# Nanobody design against mouse CD59A

A loop phenylalanine is the most distinctive residue of this site on mouse CD59A glycoprotein, and five side chains of the starting nanobody gather around it. All structures and binding outcomes described here are computed predictions, not measurements.

Target sequence: LTCYHCFQPVVSSCNMNSTCSPDQDSCLYAVAGMQVYQRCWKQSDCHGEIIMDQLEETKLKFRCCQFNLCNKS

Starting nanobody: QVQLVESGGGMVQPGGSLRLSCAASGFTSGFFGMSWVRRAPGKGPEWVSDILGRTGTTWYADSVKGRFTISRDNAKNTLYLQMNSLKPEDTALYYCARFDKVGGKYSVHWGQGTQVTVSS

Backbone model:
């Protein structure tokens, strides 16, 4: 699985990508205000409370998806 | 004043190993994550690895996966990059970057870089 992956949250589009580790079986797209997170993600961790904890955000909109480069706005 | 100082670079033969360090000082609060980024001659910056949040979850670029390991020592406020099985393509100036988040605002701090040269 290949996902868009940027090392910092971005205000605009993320064009970098990565082949995920075997346990990262989904792509995350998460938005906190103006900040957008795009990363390889473990599907079992695709829950609001877990995502907010790991990204240290208090409010997010998010989705996880399971095909190559699917985590685009 | 805030400061990031990279060290541990040098010349090494293909197949060799190096361990880079990034010592952070002067930071008061707002830690979010740290990254290694490299710049090869004539190329733009390339993300290498990051470590994020309290859990210390890590990610690696495809080009280094399985060969490089990012870690941190929070007591020493230091980030590390263990680089094994080095290739000539890994030759670059390696920077650490620290991301702080305070009041929902991000700030990014960069070090000066440490040179890694992989050559016979």
């Amino acid at each position: 699985l290949t996902c868009y992956h940027c090392f910092q949250p971005v205000v605009s589009s993320c064009n970098m990508n990565s082949t995920c580790s075997p346990d990262q079986d989904s792509c995350l797209y998460a938005v906190a205000g103006m900040q957008v997170y795009q990363r390889c993600w473990k599907q079992s961790d695709c829950h609001g409370e877990i995502i907010m904890d790991q990204l240290e955000e208090t409010k997010l909109k998010f989705r996880c998806c399971q095909f190559n480069l699917c985590n685009k706005s | 004043q805030v400061q990031l100082v990279e060290s541990g670079g040098g010349m090494v033969q293909p197949g060799g190993s190096l361990r880079l360090s990034c010592a952070a000082s002067g930071f008061t609060s707002g830690f979010f994550g740290m990254s290694w980024v490299r710049r090869a001659p004539g190329k733009g910056p390339e993300w290498v690895s990051d470590i994020l949040g309290r859990t210390g979850t890590t990610w690696y670029a495809d080009s280094v996966k399985g060969r490089f390991t990012i870690s941190r020592d929070n007591a020493k406020n230091t980030l590390y990059l263990q680089m094994n099985s080095l290739k000539p393509e890994d030759t670059a100036l390696y920077y650490c970057a620290r991301f702080d988040k305070v009041g929902g605002k991000y700030s990014v701090h960069w070090g000066q870089g440490t040179q890694v040269t992989v050559s016979s």

Numbering is sequential along each chain, not by an antibody scheme. The phenylalanine, target Phe7, meets binder Val37, Trp47, Asp50, Phe99 and Trp110. The site also includes a patch formed by His5, Arg39 and Trp41, and an acidic stretch holding Asp53, Glu56 and Glu57. Each design is built on, and compared with, the best so far, called the template.

## 1. F32I, D50H, G53S

The binder with F32I, D50H and G53S is predicted to underperform the template and is dropped. In the template, CDR1 Phe32 rests against target Tyr37, Leu55 and Glu56, CDR2 Asp50 pairs with target Arg39, and Gly53 grazes the target. Losing the salt bridge may matter, but no reliable pose emerges to show it.

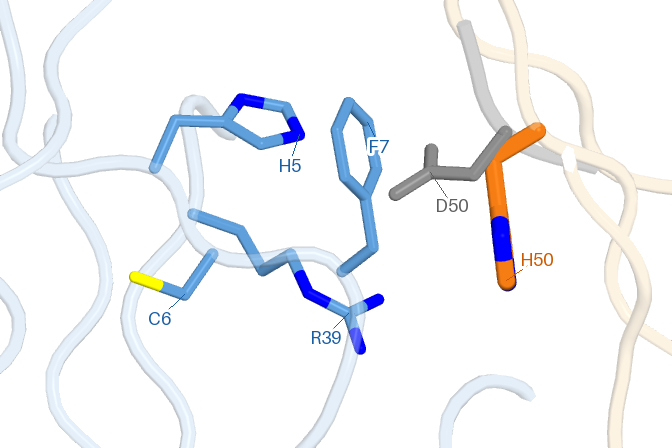
D50H near target His5, Phe7 and Arg39, with the old side chain gray, the new one orange and target residues blue. Here and below, any dashes link polar atoms that lie close in one sampled model; a bond that most other predictions lack is treated as absent in the text.

## 2. F99R, Y106R

For F99R with Y106R, the computed verdict is a large gain. In CDR3, Phe99 lies against target Phe7 and Gln8, and Tyr106 hydrogen-bonds to target Tyr37 and Glu57. After the swaps the pose shifts: Arg99 forms salt bridges with target Glu56 and Glu57 and hydrogen-bonds to Tyr37 and the Leu55 backbone, while binder Arg106 also pairs with Glu57. Positive charge appears to suit this acidic loop. The design becomes the template.

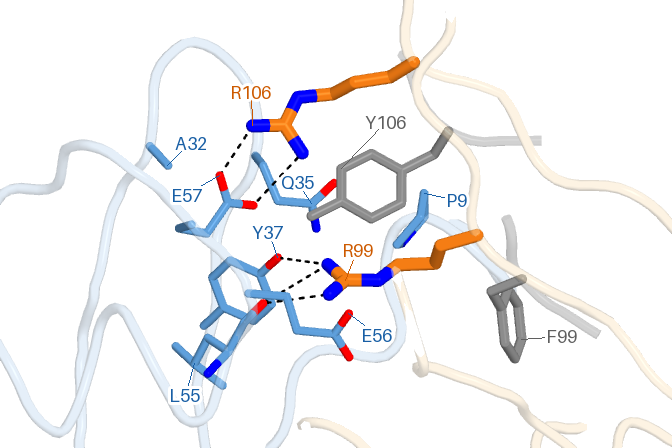
F99R and Y106R with target Pro9, Tyr37, Glu56 and Glu57.

## 3. F32Y, G53R

The form carrying F32Y and G53R is predicted to grip far less tightly and is discarded. Binder Phe32 and Gly53 both use their backbones to hydrogen-bond to target Glu56. The swaps together may disturb that arrangement, although the binder cannot be placed with confidence.

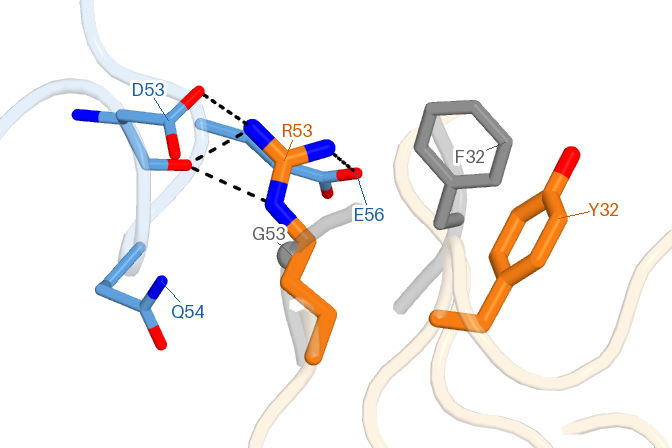
G53R and F32Y beside target Asp53, Gln54 and Glu56.

## 4. F32Y, G33L

Modelled binding with F32Y and G33L worsens. Both CDR1 positions give up backbone hydrogen bonds to target Glu56; Leu33 reaches target Phe7, while Tyr32 finds no lasting partner. As the pose shifts, binder Gly53 and Arg99 also lose hydrogen bonds, which may outweigh the new packing. The template stands.

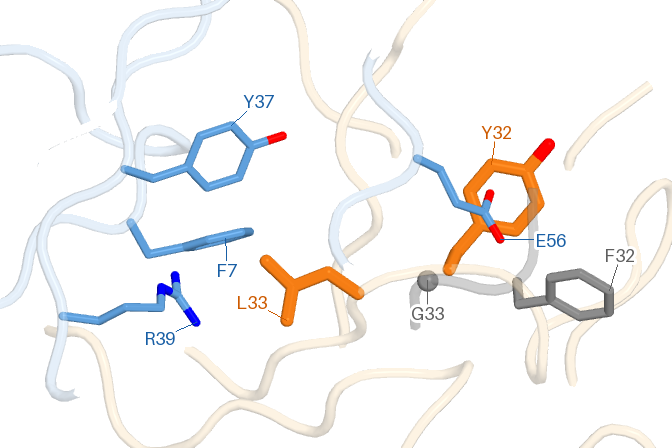
G33L and F32Y with target Phe7, Tyr37, Arg39 and Glu56.

## 5. G33L, M34S, G53R

Prediction places G33L, M34S and G53R above the template. Arg53 replaces a backbone hydrogen bond to target Glu56 with a salt bridge. Leu33 loses its position's bond to that glutamate and only brushes target Arg39, and binder residue 34 has no steady contact before or after. In the shifted pose, binder Ser35 and Val37 meet target Phe7, and binder Asp50 bonds to target His5.

G33L and G53R each fare poorly alongside F32Y, so their value seems to depend on their neighbours. All three swaps are kept, with none credited alone.

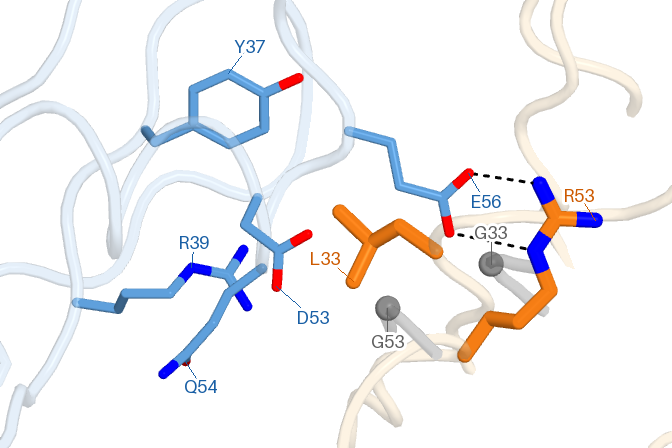
G53R and G33L with target Tyr37, Arg39, Gln54 and Glu56.

## 6. F32H, D50L, L52W

The binder with F32H, D50L and L52W is expected to fall far short of the template and is rejected. Leucine cannot reproduce the bonds from binder Asp50 to target His5 and Arg39. The other swaps alter side chains resting on target Glu56 and Gln54, where tryptophan may be too bulky. Without a dependable pose, these remain inferences.

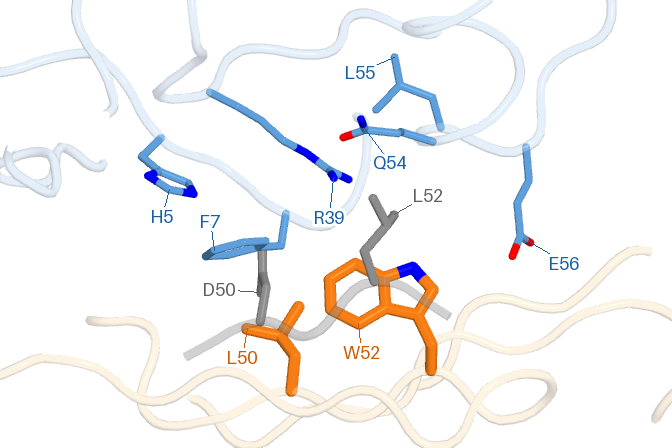
D50L and L52W with target His5, Phe7, Arg39 and Gln54.

## 7. F32Y

For F32Y alone, the computed verdict is neutral. Either ring lies against target Glu56, so the added hydroxyl seems tolerated. Elsewhere, new packing on target Val11 and Leu55 accompanies the loss of binder Arg54's salt bridge to target Glu56. The template is unchanged.

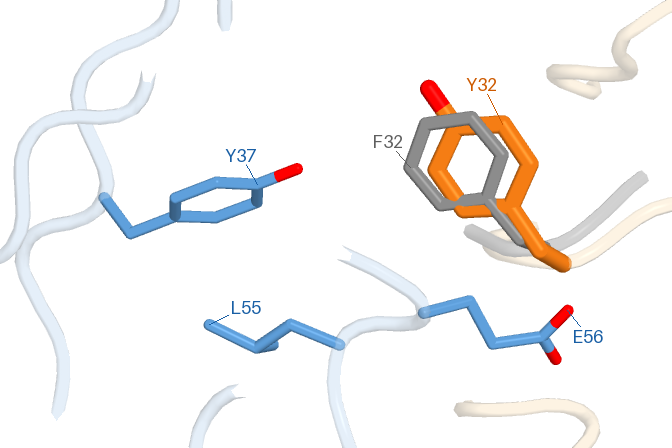
F32Y beside target Tyr37, Leu55 and Glu56.

## 8. R53N, R99M

The form with R53N and R99M is predicted to grip about as tightly as the template. Asn53 loses the salt bridge to target Glu56. Met99 trades hydrogen bonds to target Gln35 and the Phe7 backbone for packing on Gln8 and Pro9, which may compensate. These two arginines appear replaceable in this setting, but the swaps are not adopted.

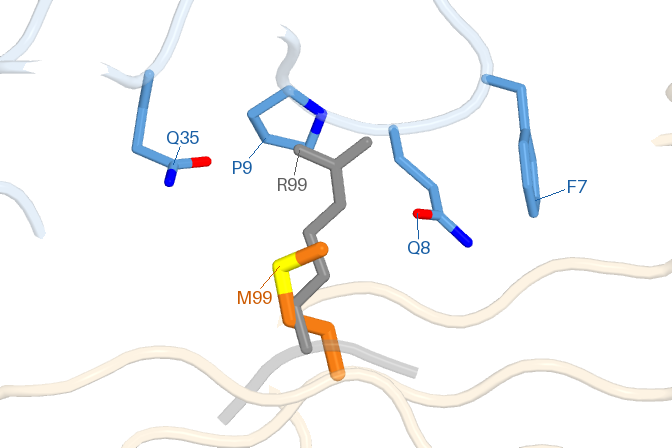
R99M with target Phe7, Gln8, Pro9 and Gln35.

## 9. F32Y, T58R, D100S

Predicted binding with F32Y, T58R and D100S holds. Tyr32 adds a hydrogen bond to target Tyr37, binder residue 58 still only skims target Gln24, and binder residue 100 still lacks a steady contact. Binder Trp47 loses its packing on target Phe7 and Met16, possibly offsetting the new bond. The template remains.

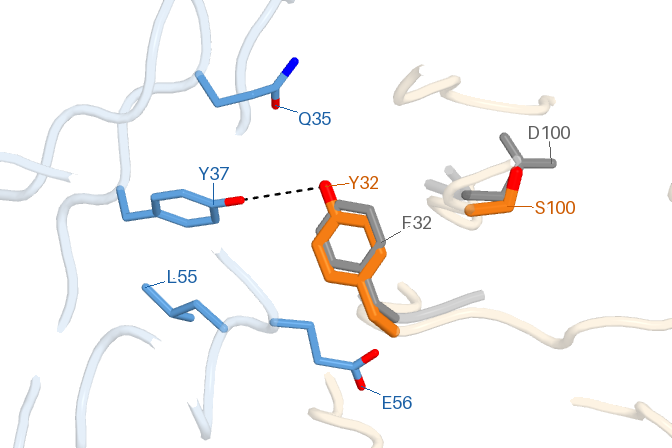
F32Y and D100S with target Gln35, Tyr37, Leu55 and Glu56.

## 10. W59M, R106Y

Modelling places W59M with R106Y far below the template, and neither is kept. Binder Trp59 covers target His5, Arg39 and Trp41 and hydrogen-bonds to the Cys40 backbone, while binder Arg106 pairs with target Glu57. The design yields no trustworthy pose, and losing either the broad ring or the charge could be responsible.

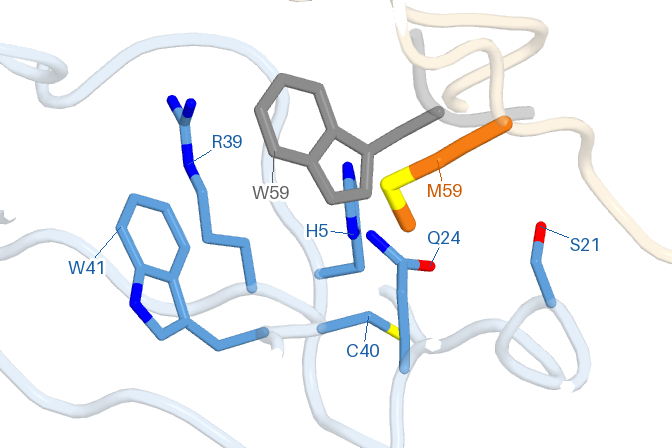
W59M with target His5, Arg39, Cys40 and Trp41.

## 11. T55S

The binder with T55S is predicted to outbind the template and replaces it. This CDR2 residue sits against target Gln54 with or without threonine's methyl group. Binder Leu52 gains contact with target Leu55, and binder Arg99 loses a hydrogen bond to target Gln35. These changes do not clearly explain the gain.

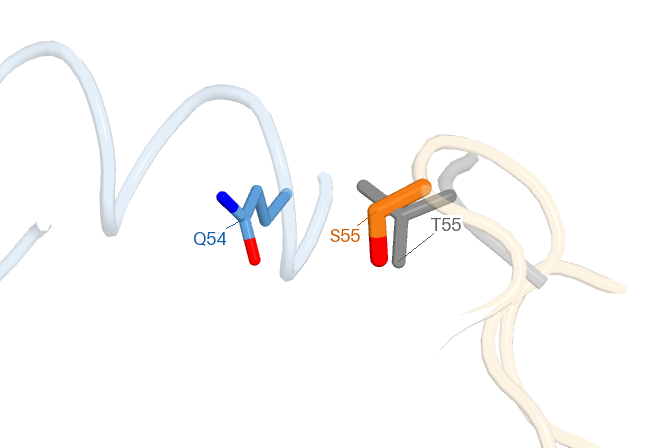
T55S beside target Gln54.

## 12. D50Y, R53K

For D50Y with R53K, the computed verdict is a large loss, and the template stays. Lysine retains the charge that binder Arg53 offers target Glu56, whereas tyrosine puts a large neutral ring where binder Asp50 engages target His5 and Arg39. D50Y is thus the likelier cause, though the new pose is too uncertain to confirm it.

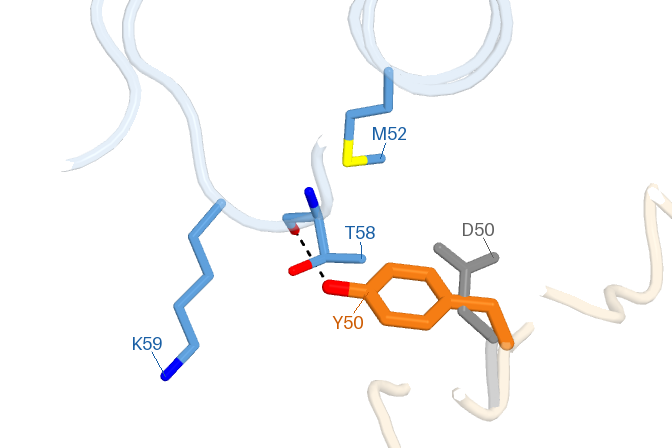
D50Y, with the old binder laid onto the new pose, near target Met52, Thr58 and Lys59.

## 13. S55T, W59Y

The form with S55T and W59Y is expected to grip far less tightly and is set aside. Thr55 still touches target Gln54 but undoes a favourable swap. Tyr59 preserves tryptophan's contacts with target His5, Arg39 and Cys40, yet misses Trp41. Both the reversal and the smaller ring probably contribute.

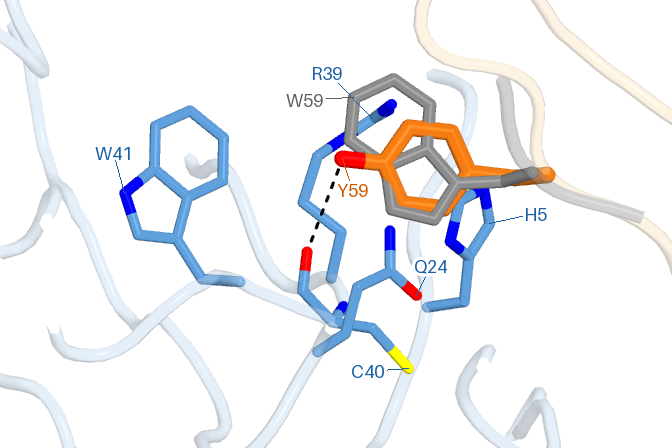
W59Y with target His5, Arg39, Cys40 and Trp41.

## 14. L33W, R53N, S55H

Modelled binding with L33W, R53N and S55H worsens. Trp33 packs against target Tyr37, Arg39 and Leu55, where leucine makes little contact, and binder His55 adds a hydrogen bond to target Asp53. However, binder Asn53 loses the salt bridge to target Glu56, and binder Asp50 loses its bond to target His5. The added bulk may unsettle these polar contacts. The swaps are dropped.

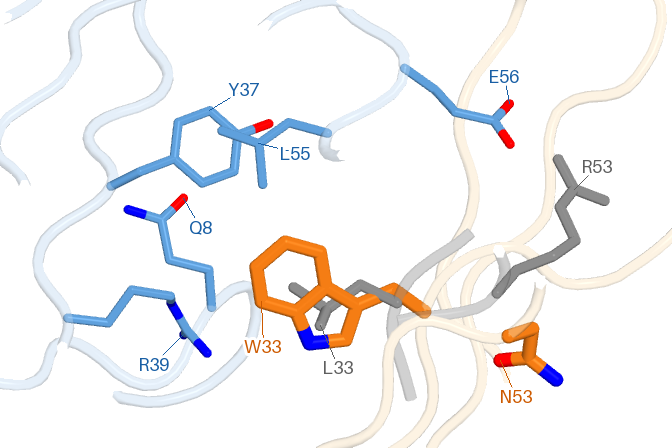
L33W and R53N with target Tyr37, Arg39, Leu55 and Glu56.

## 15. T57L, W59L

Prediction puts T57L with W59L far below the template, which is retained. Binder Thr57 makes only glancing contact with target Gln24 and Gln54, so the loss of binder Trp59's broad packing is the more plausible cause. No reliable pose is available to check this.

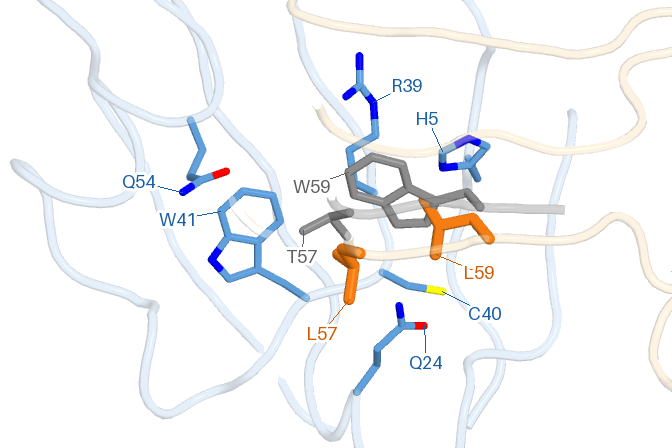
W59L and T57L with target His5, Gln24, Arg39, Trp41 and Gln54.

## What the predictions favour

The best design is number 11, which carries G33L, M34S, G53R, T55S, F99R and Y106R. It is predicted to bind far better than the start, with a confidently modelled interface.

Final sequence: QVQLVESGGGMVQPGGSLRLSCAASGFTSGFFLSSWVRRAPGKGPEWVSDILRRSGTTWYADSVKGRFTISRDNAKNTLYLQMNSLKPEDTALYYCARRDKVGGKRSVHWGQGTQVTVSS

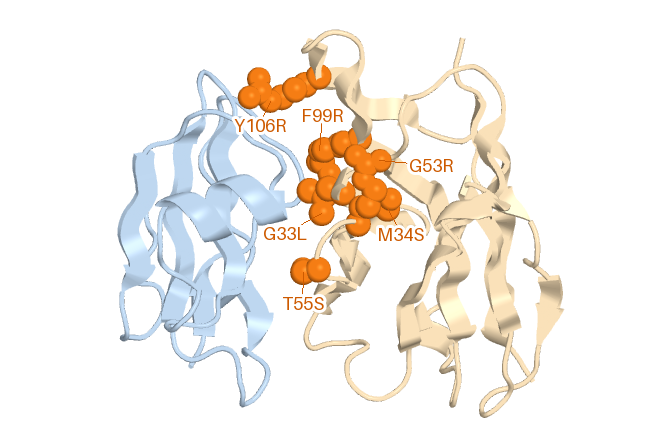
The whole final complex, with the target pale blue, the binder pale orange and side chains that differ from the start as orange spheres.

The predictions favour a binder that surrounds target Phe7 with Ser35 and the hydrophobic framework residues Val37, Trp47 and Trp110. In CDR2, they favour a short acidic side chain, Asp50, facing target His5 and Arg39, and a broad aromatic one, Trp59, reaching target Trp41. Polar binder residues Asp62 and Lys65 add hydrogen bonds to target Thr19.

Along the target's acidic stretch, positive charge is preferred. The paired CDR3 arginines bring the largest predicted gain, and in the final model binder Arg53, Arg54 and Arg106 supply the salt bridges, although Arg53 and Arg99 can be exchanged together without evident cost. Serine is favoured over threonine at binder position 55, while position 32 accepts phenylalanine or tyrosine once Leu33, Ser34 and Arg53 are present.

The main swaps to avoid are those at binder Asp50 and Trp59: every design replacing either is predicted to bind worse, though each also carries other changes. Added bulk at binder positions 33 and 55 also calls for caution, since new contacts there need not improve predicted binding.